User: The site on this RNA polymerase sigma factor, from the Terrabacteria group, mixes greasy helical surfaces with acidic and basic side chains. How can a 64-residue minibinder cover the former while accommodating the latter?

The target, possibly a single domain of the protein, is: MDARAFTEQYRTIYQDLYRFALYTMRNPHDAEDAVSEAVLAGYTGMEGLRKDEAFKSWMFTITANVCRKKLRQQPPEPIDQVPEQPDDGPDAATALAVRQLFGQLPDEERVIVAMAVFGGYSSKEVGALLNLNPNTVRSKHKRALAKLAGQLKDVS

The starting binder is: NKLKILAELLKFLQDEDVTDEEKKEKIKEVVQEYGLSYEVVLFVVMIAGGPEDFIDYVKEIYKQ

Modelled complex:
């Protein structure tokens, strides 16, 4: 893959990739850092990518692994800290509230659900991309969705 | 309260007596009425456990 093809492909996925990082990390600063690191790694390694069709899964895999590394290196902050966020739209408060529900999940559950939501990956695909047991991914995904459904019903 | 709207949408999407077409129509209606953001709607659709084409449908609603 060359630089022109990289830019064209990245333009099609960057919003979903950023949202993935935002919902996986604990704050927007760490999400921005993770995406920047992943884009640099992808751009540096782009000549190794043989099929343009694999670009999305390749970039989501890089980004997910960057996020997982960062989460392992820093213990979770107390939940009472609210990430600094621009409050520019009428839906910004709803999106923040949803992110706060997401933040109650364990780190691995957040990664799995964010891959499914923003990447569109099945539990089998997440397992293949992140080198995890697909049955474990499916179980954690189901558990995470049940937690989120219960939390949404409780806050309404 | 938009969280209550999301909870009601979730219950509607999980109703086995509602057809897929009715579910898609409801998603569009709620998005238009309340101005929900893309990620919020994707989130509710994923929690509901709906077919993968609902994810694609949401993406089409927000495609500009």
């Amino acid at each position: 893959m060359d630089a022109r093809a990289f830019t064209e492909q990245y333009r099609t996925i960057y919003q979903d990739l950023y949202r993935f990082a935002l919902y996986t990390m604990r704050n927007p600063h760490d999400a921005e850092d993770a995406v920047s690191e992943a884009v640099l790694a992808g751009y540096t390694g782009m000549e190794g990518l043989r099929k343009d069709e694999a670009f999305k899964s390749w970039m989501f895999t890089i980004t997910a692994n960057v996020c997982r590394k960062k989460l392992r290196q820093q213990p979770p902050e107390p939940i009472d800290q609210v990430p600094e966020q621009p409050d520019d739209g009428p839906d910004a408060a709803t999106a923040l509230a949803v992110r706060q529900l997401f933040g109650q999940l364990p780190d691995e559950e957040r990664v799995i659900v964010a891959m499914a939501v923003f990447g569109g990956y099945s539990s089998k695909e997440v397992g293949a991309l992140l080198n995890l047991n697909p049955n474990t991914v499916r179980s954690k995904h189901k558990r995470a969705l049940a937690k989120l459904a219960g939390q949404l019903k409780d806050v309404s | 309260n938009k969280l209550k709207i999301l909870a009601e949408l979730l219950k509607f999407l999980q109703d086995e007596d509602v057809t897929d077409e009715e579910k898609k129509e409801k998603i569009k209606e709620v998005v238009q009425e309340y101005g929900l953001s893309y990620e919020v709607v994707l989130f509710v659709v994923m929690i509901a456990g709906g077919p993968e084409d609902f994810i694609d449908y949401v993406k089409e609603i927000y495609k500009q």

Advisor: At the start, binder helix 1 lies against target A97, A149, L152 and V155. Helix 3 covers a hydrophobic patch around target V98, F102 and V117, and salt bridges reach target R19 and D91. All structures and outcomes here are computed, and however reasonable they look, none is measured. Each round modifies the best design so far.

User: What does K to Q at position 2 do?

Advisor: Binder K2, in the opening loop, forms a salt bridge with target D91 and touches T94. Predicted affinity holds level, so the swap is not kept. Q2 retains only the T94 contact, suggesting that this bridge adds little.

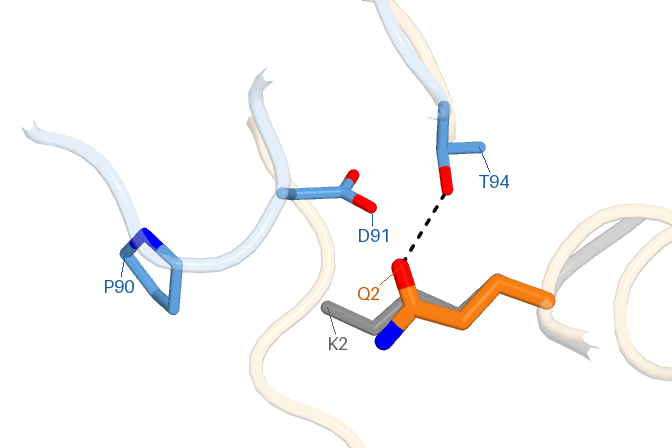
K to Q at position 2, with the old side chain gray, the new one orange, and target P90, D91 and T94 blue. Dashes in these pictures mark polar contacts in a single prediction; the text follows the consensus of the predictions, so the two can differ.

User: And L to Y at position 3?

Advisor: Binder L3, in helix 1, rests against target A97 and V155. The modelled interaction gets weaker. Tyrosine keeps both neighbors and adds target S156, so lost contacts do not explain the decline.

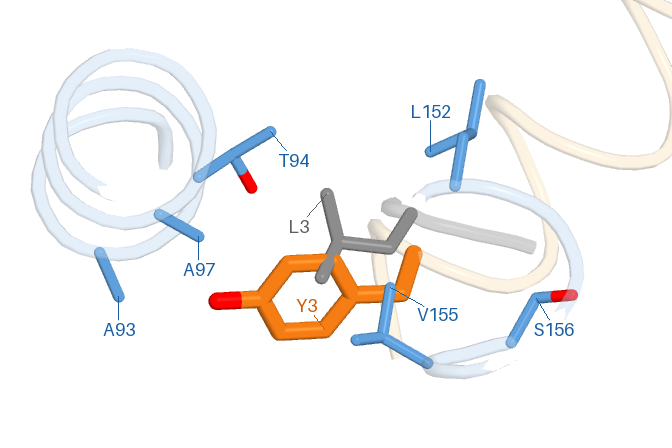
L to Y at position 3, beside target A97, V155 and S156.

User: What about V to I at position 40?

Advisor: Binder V40, in helix 3, meets target T94 and A95. The predicted effect is neutral, and valine stays. Isoleucine also reaches target D91, apparently finding room for its extra carbon without profiting from it.

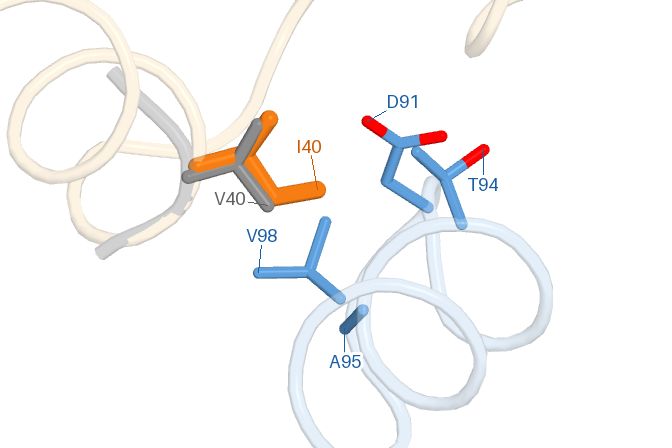
V to I at position 40, near target D91, T94 and A95.

User: How does K to Q at position 11 fare?

Advisor: Binder K11, in helix 1, has no consistent target partner. The calculation shows essentially no change, so lysine remains. Glutamine finds no regular partner either, which probably explains the tie.

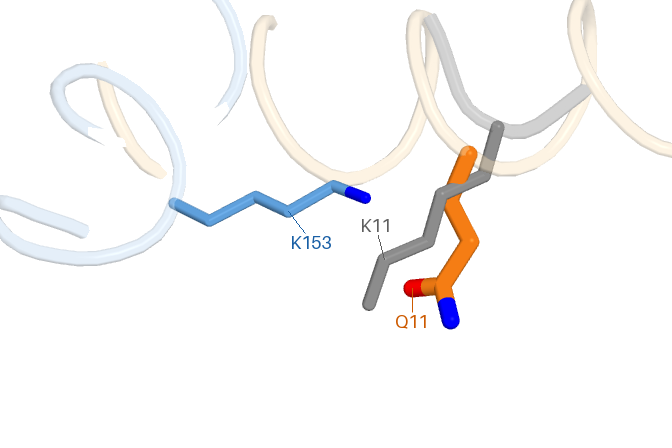
K to Q at position 11, with target K153.

User: What happens with L to P at position 3?

Advisor: This replaces the leucine lying against target A97 and V155. Predicted affinity falls. Proline touches only V155, although binder L6 picks up target T94. Losing A97 may matter, as may proline's constraint on the helix backbone.

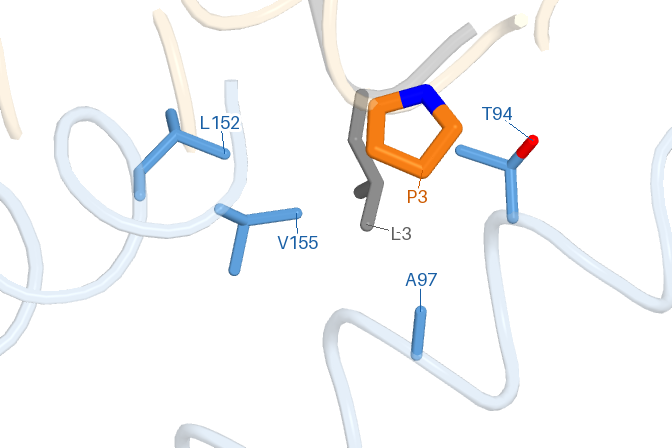
L to P at position 3, among target T94, A97 and V155.

User: Suppose K to S at position 2 comes with F to G at position 43?

Advisor: Binder K2 contacts target D91 and T94, while F43, in helix 3, nestles against target V98, F102 and L148. The pair underperforms in silico, and the binder cannot be placed reliably. Glycine removes a large hydrophobic side chain and may loosen the helix, but this round cannot separate the swaps.

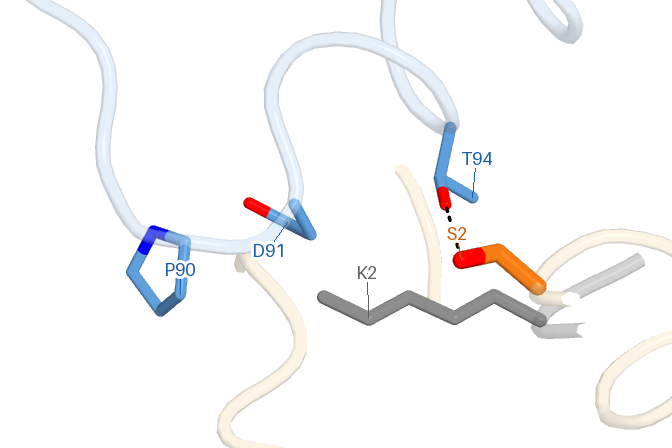
K to S at position 2, near target P90, D91 and T94.

User: What about Y to E at position 38?

Advisor: Binder Y38, in helix 3, leans on target R19. Predicted affinity rises, making this the best design so far. Glutamate forms a salt bridge with R19, a plausible source of the gain. Elsewhere, binder L3 reaches target L152, and binder K2 gains a backbone hydrogen bond with target T94.

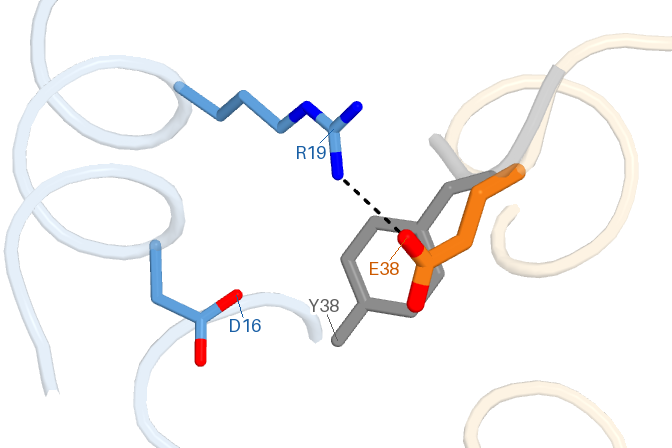
Y to E at position 38, with target D16 and R19.

User: With E38 in the binder, what does F to T at position 43 do?

Advisor: The ring now touches target Y23, V98, F102, V117 and F118. The swap is strongly disfavored by the calculation. No dependable bound arrangement emerges, so this version of the binder seems to rely on the ring's broad hydrophobic coverage.

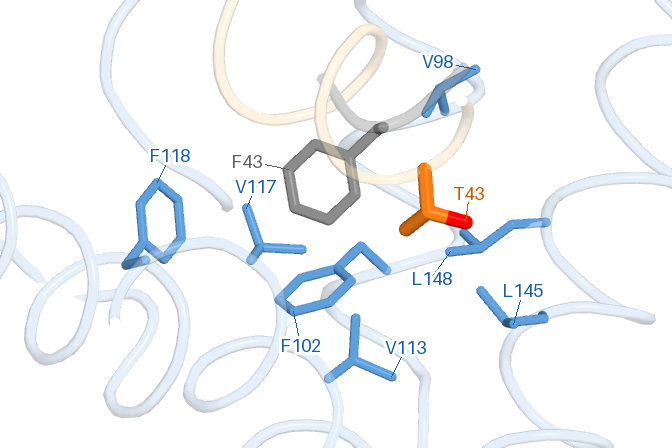
F to T at position 43, facing target V98, F102, V117 and F118.

User: And L to Y at position 3 together with L to W at position 10?

Advisor: In helix 1, L3 meets target A97, L152 and V155, and L10 meets target A149. The modelled interaction gets much weaker. Tryptophan lies against target L152 and K153, while binder Y3 and L6 both lose L152. The bulky rings may disturb how the helix sits, though tryptophan's own share is unknown.

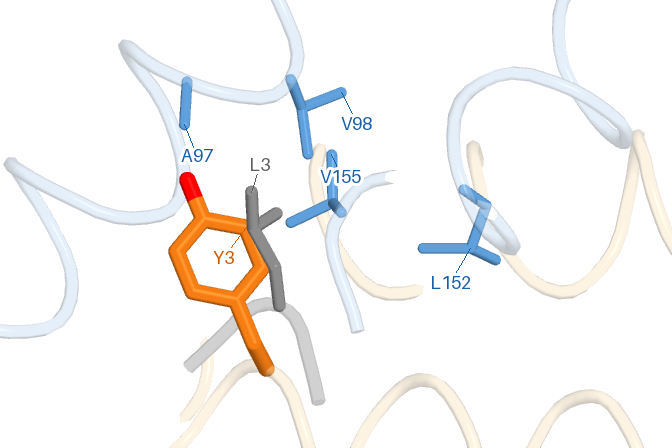
L to Y at position 3, alongside target A97, L152 and V155.

User: How about E to D at position 39 plus L to K at position 42?

Advisor: In helix 3, E39 bridges to target R19 and touches Y23, A95 and F118, while binder L42 touches target V117. The predicted effect is strongly negative. Aspartate keeps the bridge but loses Y23 and A95, and lysine adds a bridge to target D16. Aspartate's shorter reach could be responsible, but neither swap is isolated.

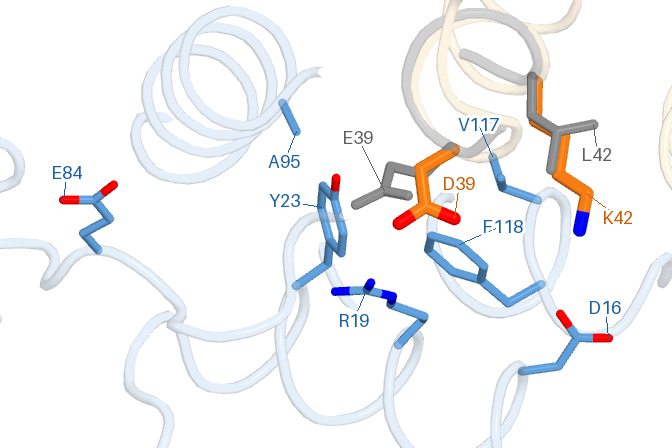
E to D at position 39 and L to K at position 42, with target D16, R19, Y23 and V117.

User: What comes of E to R at position 38?

Advisor: Binder E38 pairs with target R19. The reversal underperforms in silico. Arginine pairs with target D16 instead, while the binder loses its L3 contact with target L152 and its backbone hydrogen bond with target T94. An acid seems to suit this position better, perhaps because R19 is so near.

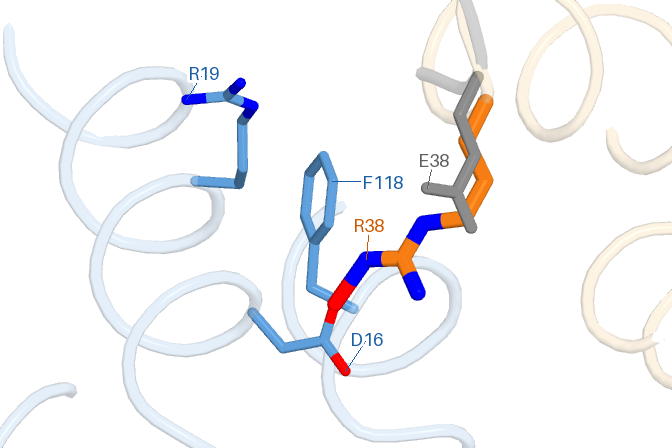
E to R at position 38, near target D16 and R19.

User: And F to D at position 43?

Advisor: The phenylalanine covers target Y23, V98, F102, V117 and F118. Predicted affinity falls sharply. There is no trustworthy placement to inspect, but burying a carboxylate among those side chains would probably be costly, since it must shed water without meeting a countercharge.

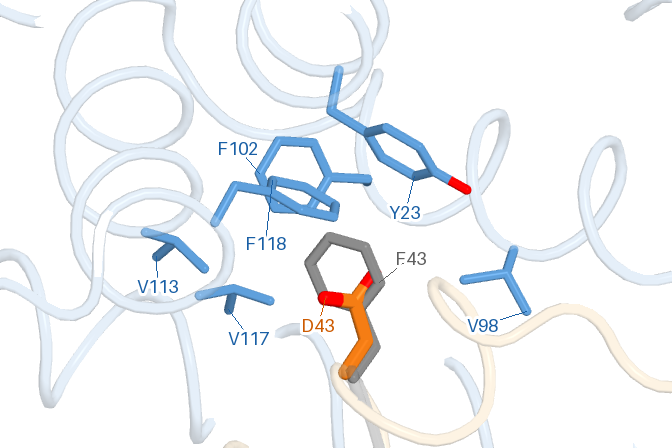
F to D at position 43, overlaid on the earlier design's pose beside target V98, F102 and F118.

User: What does M to V at position 46 do?

Advisor: Binder M46, in helix 3, contacts target A116, V117 and L145. The modelled interaction gets stronger, and valine is carried forward. It keeps A116 and V117, while binder A7 gains target L152 and binder S37 hydrogen bonds to target D91. A compact side chain may let the whole binder settle differently.

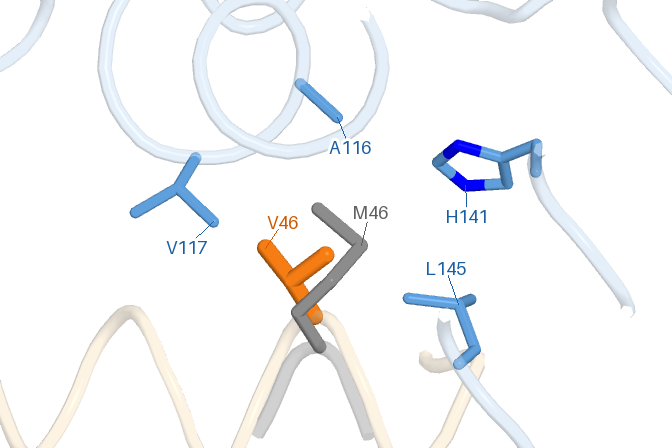
M to V at position 46, against target A116, V117 and L145.

User: What about E to Q at position 39?

Advisor: Binder E39 has a salt bridge to target R19, a hydrogen bond to Y23, and contacts with A95 and F118. Predicted affinity hardly moves, so glutamate stays. Glutamine hydrogen bonds to R19 and still reaches A95 and F118, suggesting that length and polarity matter more here than charge.

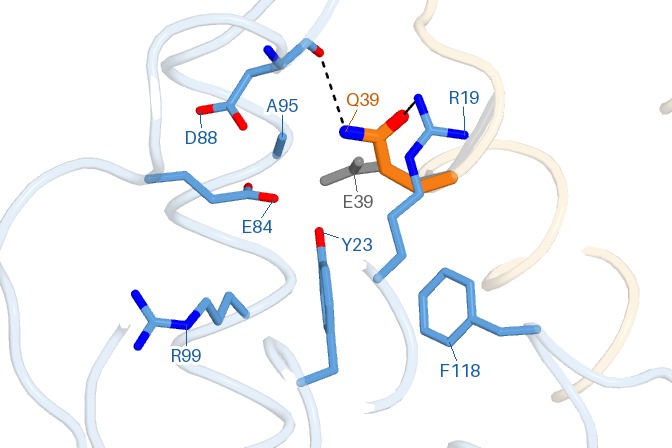
E to Q at position 39, among target R19, Y23, A95 and F118.

User: How does L to R at position 42 fare?

Advisor: Binder L42 now only grazes target V117. The swap is favored by the calculation and joins the best design so far. Arginine lies against V117 and forms a salt bridge with target D16, so its long stem and charged tip probably both contribute. The gain comes even though binder E38 loses its bridge to target R19, and binder K59 its bridge to D16.

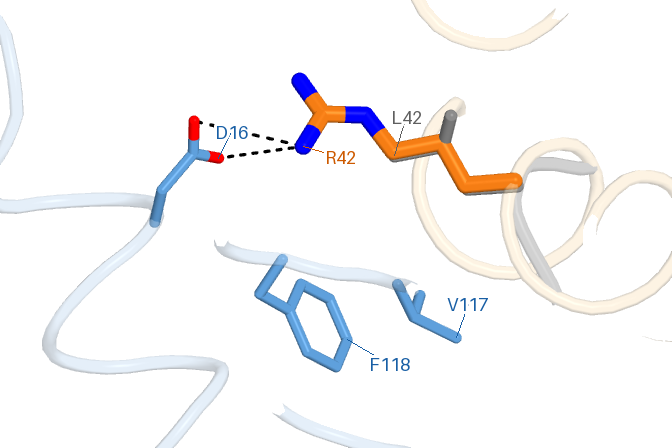
L to R at position 42, with target D16, V117 and F118.

User: And S to P at position 37?

Advisor: Binder S37, in the loop before helix 3, hydrogen bonds to target D91 through both backbone and side chain. The predicted effect is negative. Proline merely touches D91. It has neither a hydroxyl nor a backbone NH to donate, which likely explains the loss.

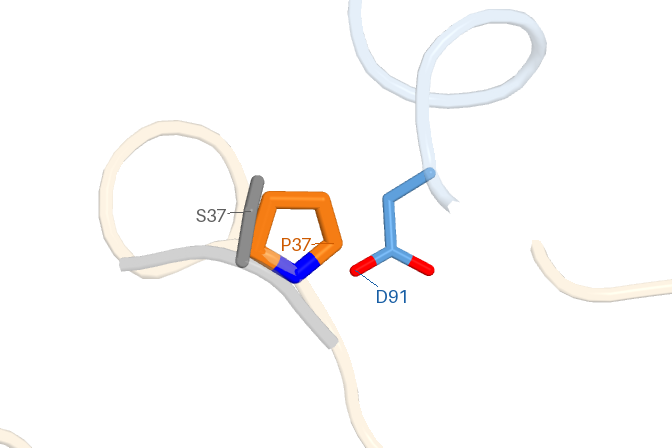
S to P at position 37, beside target D91.

User: What if K to Q at position 2 is combined with F to T at position 43?

Advisor: Binder K2 bridges to target D91 and touches T94, and binder F43 meets target V98, F102 and L148. The combination outperforms in silico, so both swaps are kept. Glutamine hydrogen bonds to D91 and has a backbone hydrogen bond with T94, while threonine retains V98 and F102. Binder N1 gains target A93 and T94, and binder L3 gains target L152.

Separately, in earlier designs, the glutamine was neutral and the threonine strongly disfavored. Perhaps binder V46 and R42 permit a fit that needs no ring, or the two swaps cooperate. The contacts do not settle this.

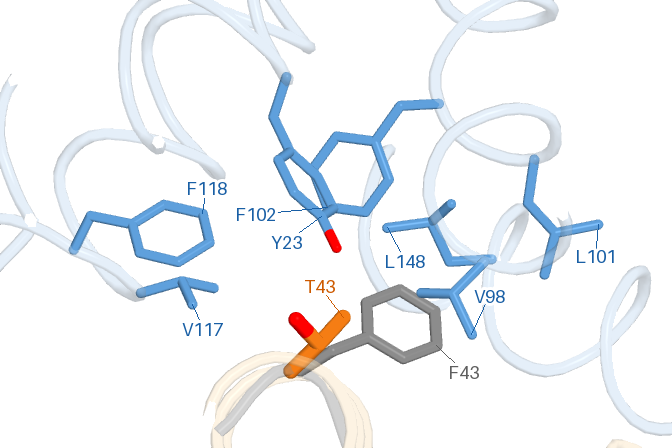
F to T at position 43, facing target V98, F102 and L148.

User: What about K to T at position 4 with V to I at position 46?

Advisor: Binder K4, in helix 1, touches target S156, and binder V46 sits on target A116 and V117. Together the swaps are disfavored by the calculation. Threonine just brushes target V155 and S156, while isoleucine keeps valine's partners. Binder N1 loses target A93 and T94, so a shifted opening loop may contribute, but neither swap can be singled out.

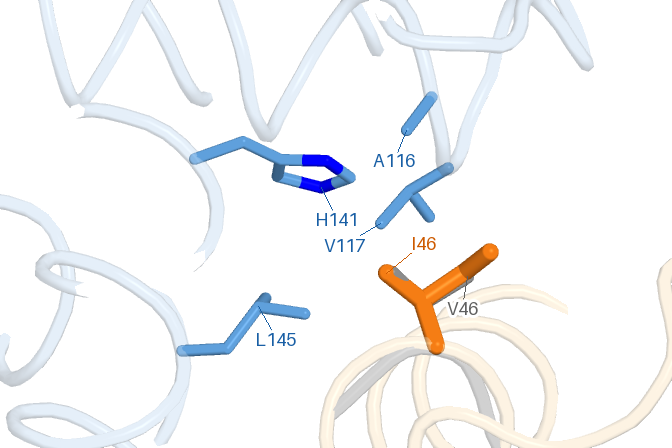
V to I at position 46, near target A116 and V117.

User: And L to R at position 6 with E to A at position 39?

Advisor: Binder L6, in helix 1, touches target L152, and binder E39 engages target R19, Y23, A95 and F118. Predicted affinity falls steeply. Arginine leaves L152 and hydrogen bonds to the backbone of target T94, while alanine keeps only Y23 and F118. Binder E38 regains its bridge to R19, but like charges also approach: E38 to target D16, and binder R42 to R19. Lost packing and repulsion may both count, with each swap's share unresolved.

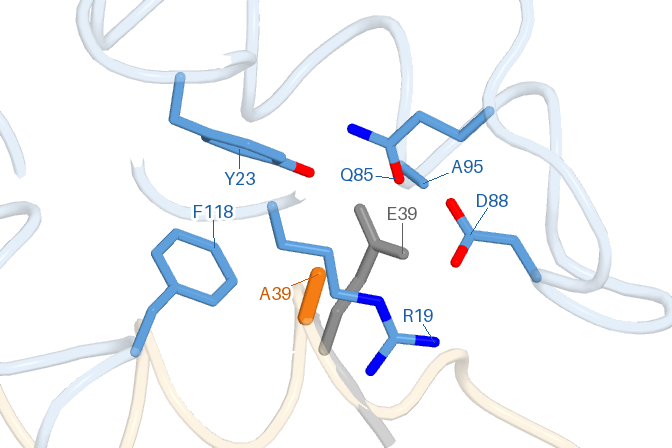
E to A at position 39, with target R19, Y23, A95 and F118.

User: Which design comes out best overall?

Advisor: It is the one carrying Q2, E38, R42, T43 and V46. Its modelled interaction is much stronger than the starting binder's, and its interface is predicted with confidence.

Its sequence is: NQLKILAELLKFLQDEDVTDEEKKEKIKEVVQEYGLSEEVVRTVVVIAGGPEDFIDYVKEIYKQ

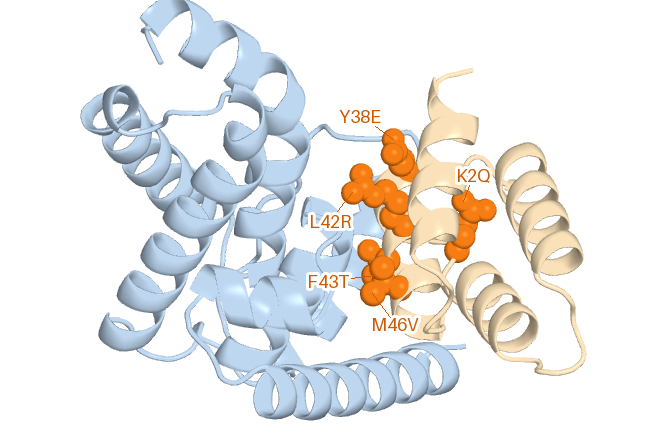
The whole final complex, with the target pale blue, the binder pale orange, and side chains that differ from the start as orange spheres.

User: So what does this target want from a binder?

Advisor: The predictions favor moderately sized hydrophobic side chains along helix 1, where binder L3, L6, A7 and L10 cover target A97, A149, L152 and V155. On helix 3, they favor a compact valine at position 46 against target A116 and V117, with binder V40 and I47 extending the nonpolar surface. Position 43, facing target V98 and F102, depends on context: phenylalanine is preferred in earlier designs, and threonine is favored only alongside binder Q2, R42 and V46.

Among polar positions, they favor arginine at 42 for target D16, glutamate or glutamine at 39 for target R19, and glutamine or lysine at 2 for target D91. Glutamate is preferred at 38, although its salt bridge is absent from the final model.

They argue against proline at 3 or 37, tyrosine at 3, arginine at 38 and aspartate at 43. Shorter side chains at 39, arginine at 6, tryptophan at 10, glycine at 43, threonine at 4 and isoleucine at 46 are suspect, but appear only in paired swaps. A new salt bridge does not guarantee a predicted gain, and a swap disfavored in one design can merit another look once its neighbors change.